# Swaps in a minibinder for the mycofactocin system transcriptional regulator

The target is the mycofactocin system transcriptional regulator from Mycobacteriales.

Target sequence: MARSGSNTPRRIGRRPSTTRDRISNIAIALFGDHGFEETSVDQIAEAAGIARRTFFRYFPSKNAVPWGDFDLHLANMREQLAELPADIPLAEGLAEALLEFNSFPADVAALHRQRMEIILKAPALQAYSMVMYNGWREVIAEYVAARLGLSPSDHLPRTVGWTVLGVALSAYELWLDDESLELATLLRAGSDTLSRGLAALPSDHPPNSVADQDLSTCG

Starting binder sequence: DDDDDDDDDRRQLRRYLDEIGRYFDIMLDAARSGGGMTPEEFRTLRDLFIDANAKFLEVADRLADR

Every structure and binding outcome described here is a computational prediction, not a measurement.

## F24L

Can you say whether F24L raises predicted binding? It doesn't; it lowers it sharply. On the binder's first helix, F24 lies against target M130, Y133, N134, R137, W162 and L165. With leucine, the binder has no reliable placement. Keeping the side chain hydrophobic is apparently not enough, and the starting design remains the incumbent, the best so far.

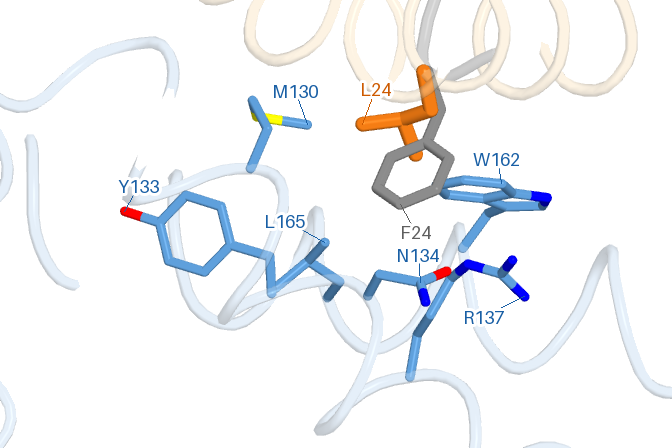
F24L, with the old side chain in gray, the new one in orange, and target M130, Y133, N134, R137, W162 and L165 in blue. Each close-up shows one of several predicted models, with close polar atoms joined by dashes; the text goes by what most predictions agree on, which may be fewer bonds.

## L28K and R46F

If we introduce L28K and R46F, should we expect improvement? No, expect a steep decline. Binder L28 rests on target N134, while R46, on the second helix, forms a salt bridge with target E173 and hydrogen bonds to Q126 and the L120 backbone. Phenylalanine cannot supply those bonds, but the variant's pose is uncertain and either swap could be responsible.

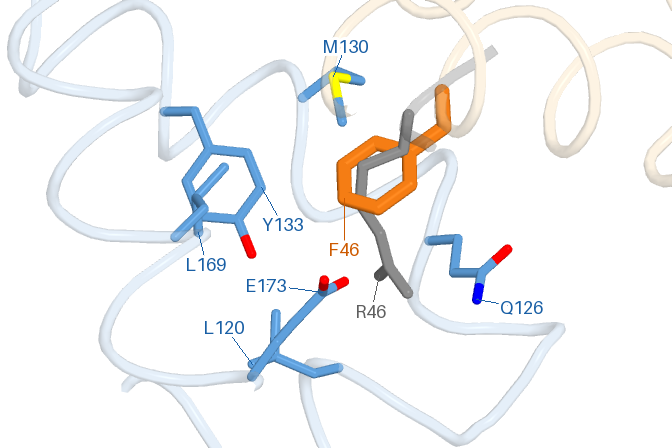
R46F among target residues including L120, Q126 and E173.

## L28Q

Would L28Q strengthen the binder's grip? No, the predicted grip is far weaker, with no dependable pose. This swap isolates binder position 28 and suggests that it prefers a hydrophobic side chain, even though its target neighbor N134 is polar.

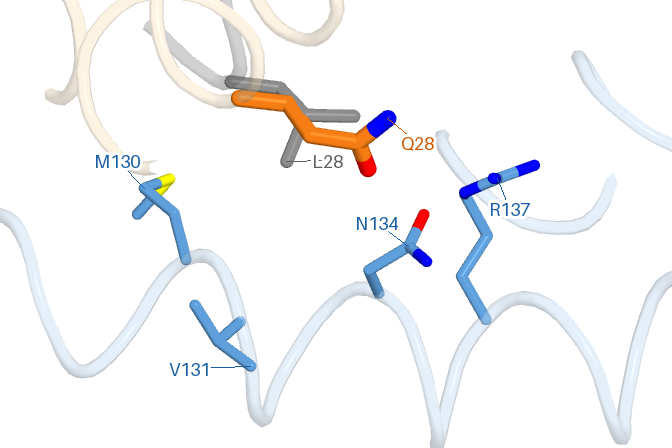
L28Q beside target M130, V131, N134 and R137.

## L28N and A60H

Would the L28N and A60H variant hurt the grip? Yes, modelled binding weakens greatly and the placement becomes uncertain. Binder A60 only grazes target T193 and G197, where histidine might not fit. Another polar replacement for binder L28 is also a plausible cause.

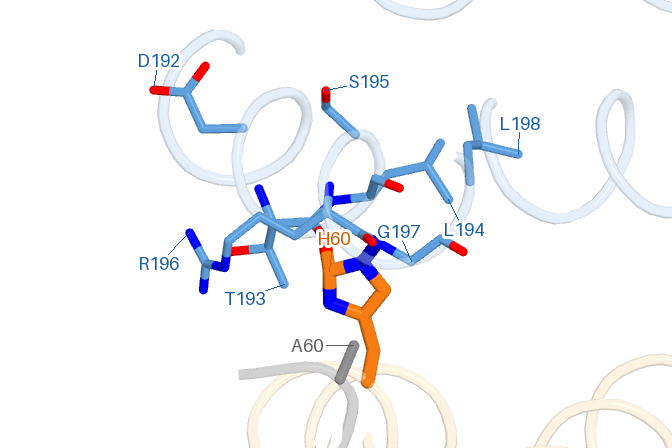
A60H along target residues D192 to L198.

## D25E and A54N

Do D25E and A54N undermine what the incumbent does well? No, they are predicted to build on it, and both are carried forward. Binder E25 keeps the salt bridge to target R158, and its longer chain also reaches W162. Binder A54 has no consistent partner, whereas N54 hydrogen bonds to target S170. Elsewhere, binder R10 and L13 pick up target A200 and G197, respectively. Either swap, or both, may account for the gain.

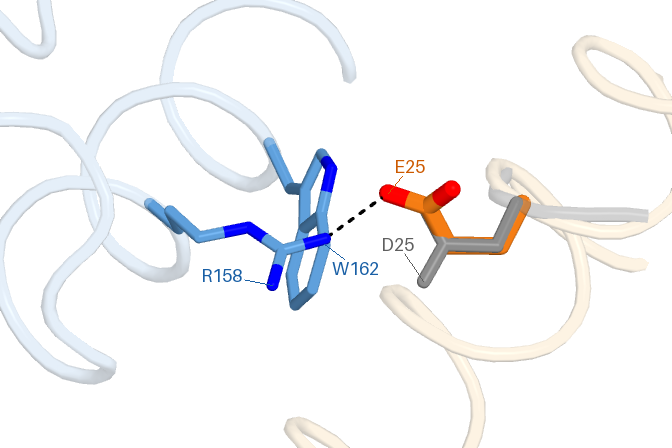
D25E with target R158 and W162.

## G21V

Does G21V raise predicted binding? It doesn't; binding falls a long way. Binder G21 just brushes target W162, and with valine no clear pose emerges. There may be too little room for a side chain amid this incumbent's packing.

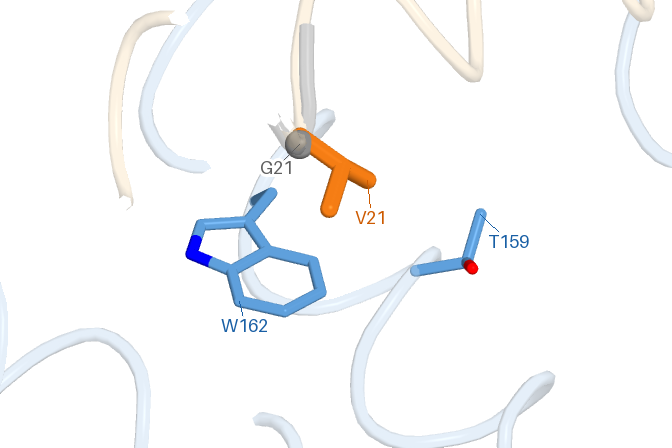
G21V near target T159 and W162.

## F42Y and L63I

Should we expect F42Y with L63I to improve the binder? No, expect no meaningful change. Binder Y42 covers target Q126, A127 and M130 just as phenylalanine does, and I63 firms up a marginal contact with target A200. Binder R10, L13 and A31 lose some packing, perhaps offsetting that. Neither swap is kept.

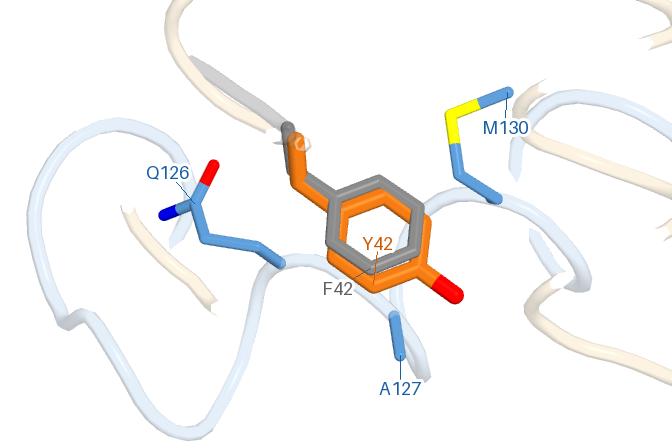
F42Y beside target Q126, A127 and M130.

## R43F

Would R43F strengthen the hold on the target? Yes, predicted binding is much stronger, and this variant becomes the incumbent. Binder R43 leans only on target Q126, while F43 extends across K121 and P123 too. A proline ring and a lysine's hydrocarbon stem offer nonpolar surface, which probably suits the aromatic ring. The gain comes despite binder R10 losing its contacts with target A200 and P202.

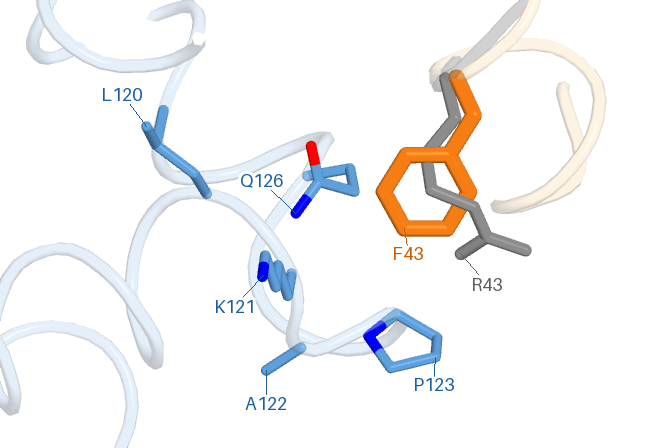
R43F with target L120, K121, A122, P123 and Q126.

## A31I

Would A31I hurt the binder's grip? Yes, it is predicted to weaken it severely. The small binder A31 nestles against target A127 and M130, and the isoleucine variant cannot be placed with confidence. A side chain that branches next to the backbone may be hard to accommodate here.

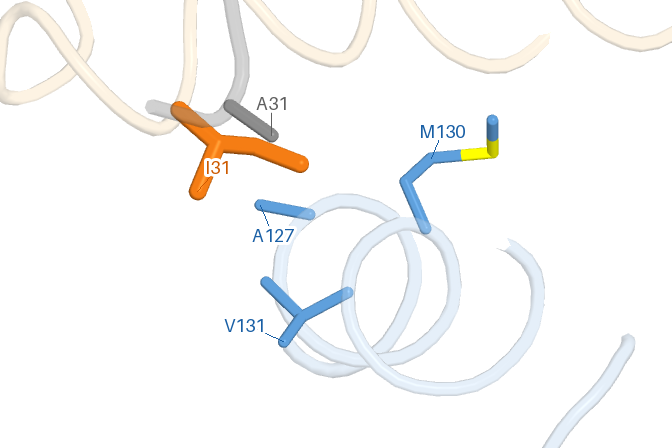
A31I near target A127, M130 and V131.

## G21M

Does G21M undermine the incumbent? Yes, by a wide predicted margin. Methionine turns glycine's glancing contact with target W162 into real packing, and binder R10 and L13 gain contacts, while binder F24 loses target R137. Crowding near that phenylalanine is one possibility, but the contacts do not explain so large a drop.

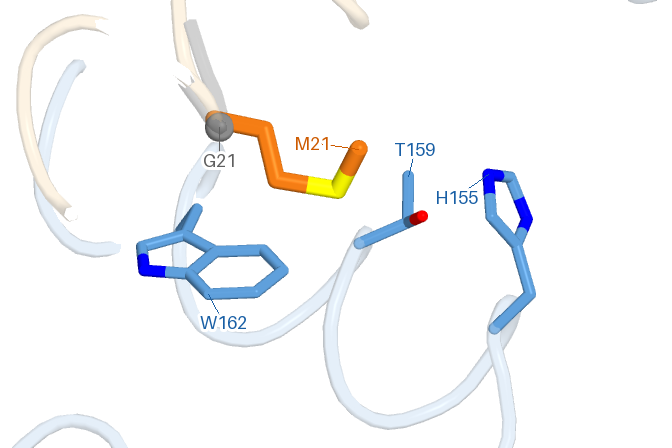
G21M with target H155, T159 and W162.

## F42W

Can you tell whether F42W raises computed binding? It doesn't; it lowers it substantially. Binder W42 meets the same target residues as F42, namely Q126, A127 and M130, so the contacts offer no explanation. The larger ring may fit less comfortably.

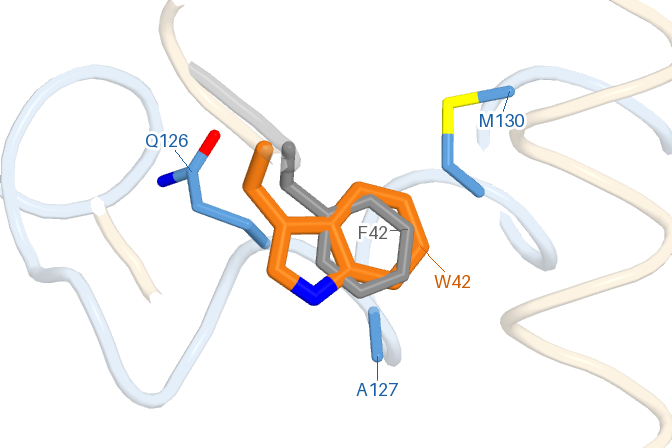
F42W beside target Q126, A127 and M130.

## F24G

If we introduce F24G, should we expect a better binder? Yes, improvement is expected, and the swap joins the incumbent. Binder F24 packs against target M130, N134, R137, W162 and L165, whereas glycine only skims M130 and W162. Farther along the helix, binder R10 regains target P202 and its hydrogen bond to the A200 backbone, and binder L13 regains target G197.

Removing the side chain may let the helix settle differently. Leucine, tried in an earlier design, may have lost the ring's fit without freeing enough space.

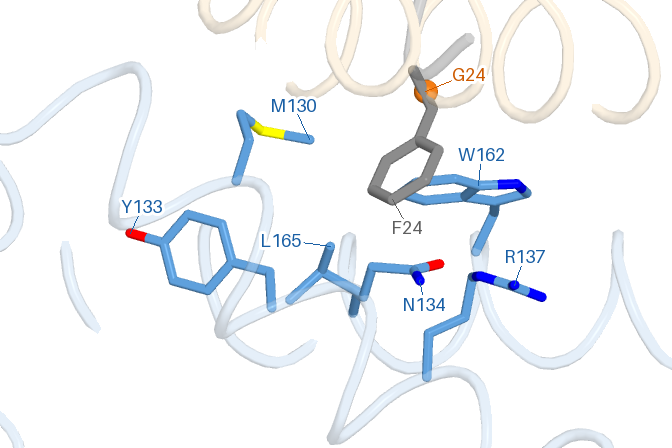
F24G among target M130, Y133, N134, R137, W162 and L165.

## G21V and N53T

Would G21V with N53T strengthen the grip? Yes, predicted binding strengthens, and both swaps are kept. Binder V21 packs against target T159 and W162, which glycine hardly reaches. Binder T53 gives up asparagine's hydrogen bond to the target G166 backbone but lies against both G166 and V167. Binder L57 also gains target V167, while some first-helix contacts are lost.

G21V fared badly while binder F24 was present, so F24G may have made room for it. N53T arrives in the same variant, however, so neither swap can take the credit alone.

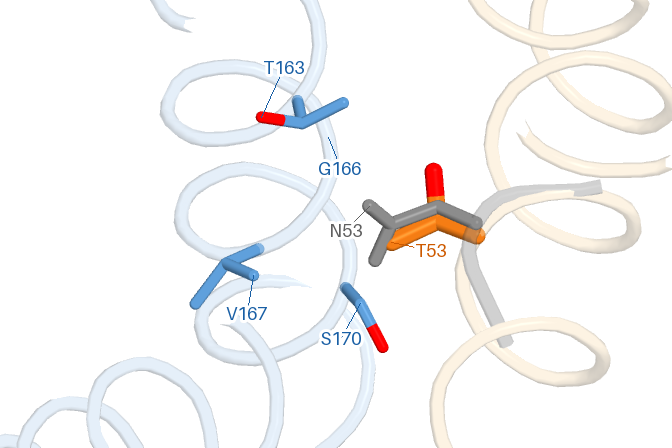
N53T with target T163, G166, V167 and S170.

## V21F

Would V21F hurt the binder's hold? No, modelled binding holds steady. Binder F21 keeps valine's target partners, T159 and W162, and adds H155 and R158. The position now seems to tolerate bulk, but the extra contact brings no clear benefit, so valine stays.

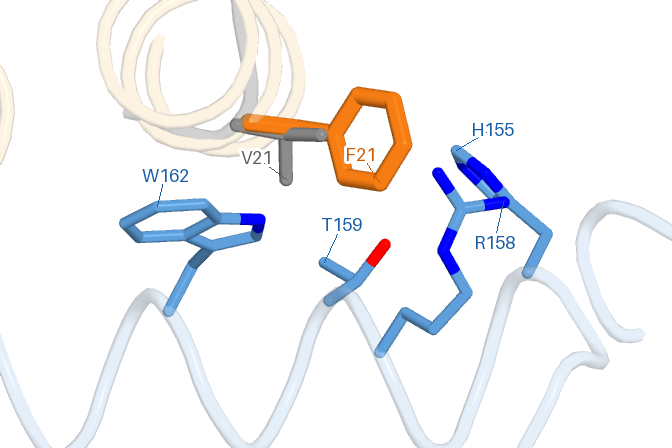
V21F beside target H155, R158, T159 and W162.

## N54Q

Does N54Q undercut the incumbent? No, it is predicted to keep pace. Both amides hydrogen bond to target S170, suggesting that either length serves. The binder retains N54.

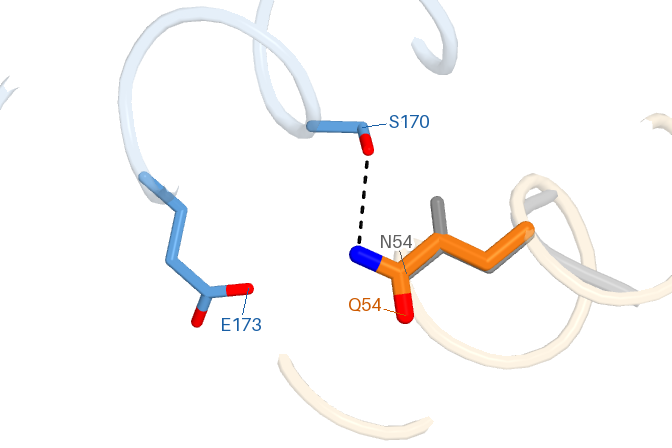
N54Q near target S170 and E173.

## F56W

Does F56W raise predicted binding? It doesn't; binding is flat. Binder W56 keeps the ring's contacts with target L194, G197 and L198 and adds T163. Binder L13 and L17 gain packing, but L57 loses target L194. The site appears to accept a larger ring without rewarding it, and the incumbent stands.

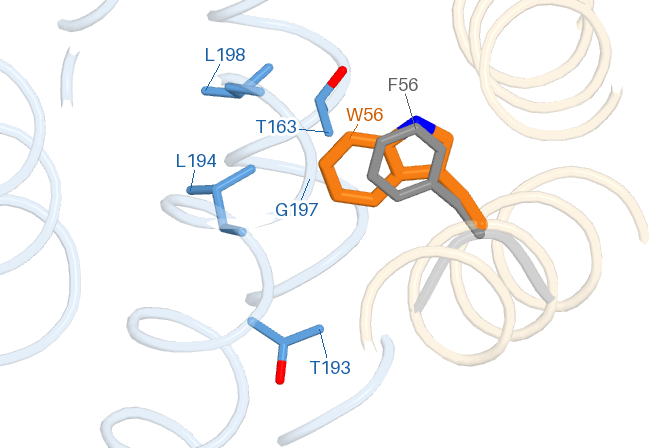
F56W among target T163, T193, L194, G197 and L198.

## A31Q and F42Y

Should we expect improvement from A31Q and F42Y? No, expect much the same binding. Binder Q31 keeps target M130 and trades A127 for V131, while binder Y42 adds target M130 to Q126 and A127. Flexible glutamine may fit where isoleucine did not, though the surrounding design has changed too. Neither swap is adopted.

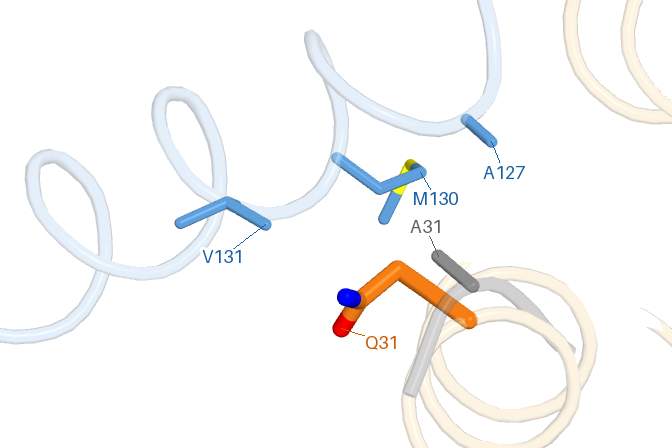
A31Q with target A127, M130 and V131.

## M27Q and D47N

Would M27Q with D47N tighten the grip? No, predicted binding stays roughly where it is. Binder Q27 rests on target M130 as methionine does. D47N removes a negative charge close to target E173, leaving only a faint contact. Easing that repulsion might seem helpful, but the pair shows no net benefit and is not kept.

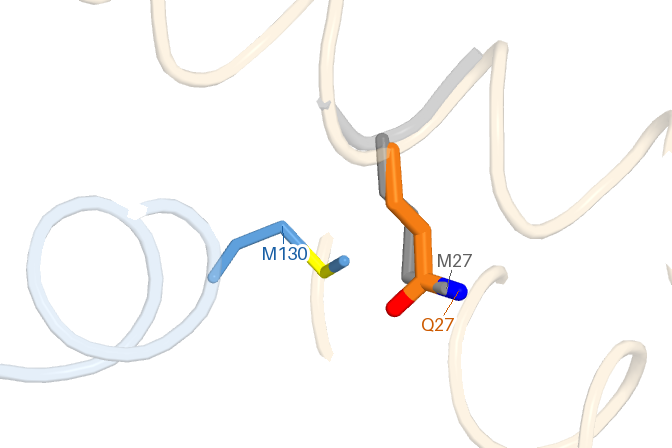
M27Q beside target M130.

## The resulting design

The best design carries G21V, F24G, D25E, R43F, N53T and A54N. It is predicted to bind far better than the start, with a confidently modelled interface.

Final binder sequence: DDDDDDDDDRRQLRRYLDEIVRYGEIMLDAARSGGGMTPEEFFTLRDLFIDATNKFLEVADRLADR

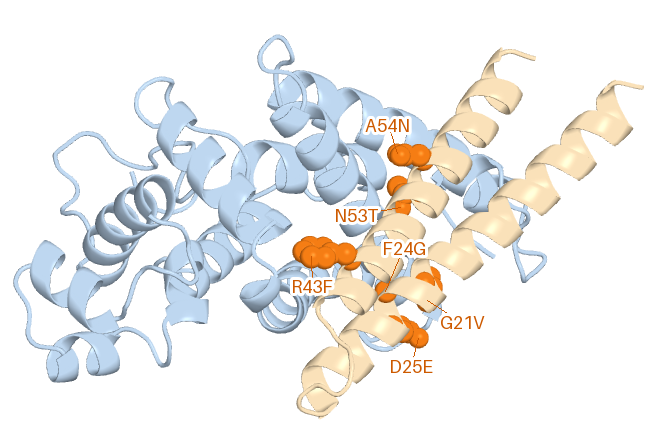
The whole final complex, with the target in pale blue, the binder in pale orange and the side chains that differ from the start as orange spheres.

## What this target wants from a binder

The predictions favor broad hydrophobic packing across both binder helices. On the second, the clearest single gain is an aromatic ring at binder 43, against target K121, P123 and Q126. Binder F42, F49, I50, F56 and L57 continue that surface. Polar links accompany it: binder R46 to target L120 and Q126, an amide at binder 54 to target S170, and binder D61 to target R196.

On the first helix, the favored design has hydrophobic L28, small A31, and acidic E25 reaching target R158. Binder positions 21 and 24 seem to share space near target W162, and the best combination has glycine at 24 and valine at 21, alongside threonine at 53.

The predictions argue against polar residues at binder 28, leucine at 24, isoleucine at 31, tryptophan at 42, and valine or methionine at 21 while F24 remains. Added contacts alone do not ensure better predicted binding, so judge each swap together with its neighbors.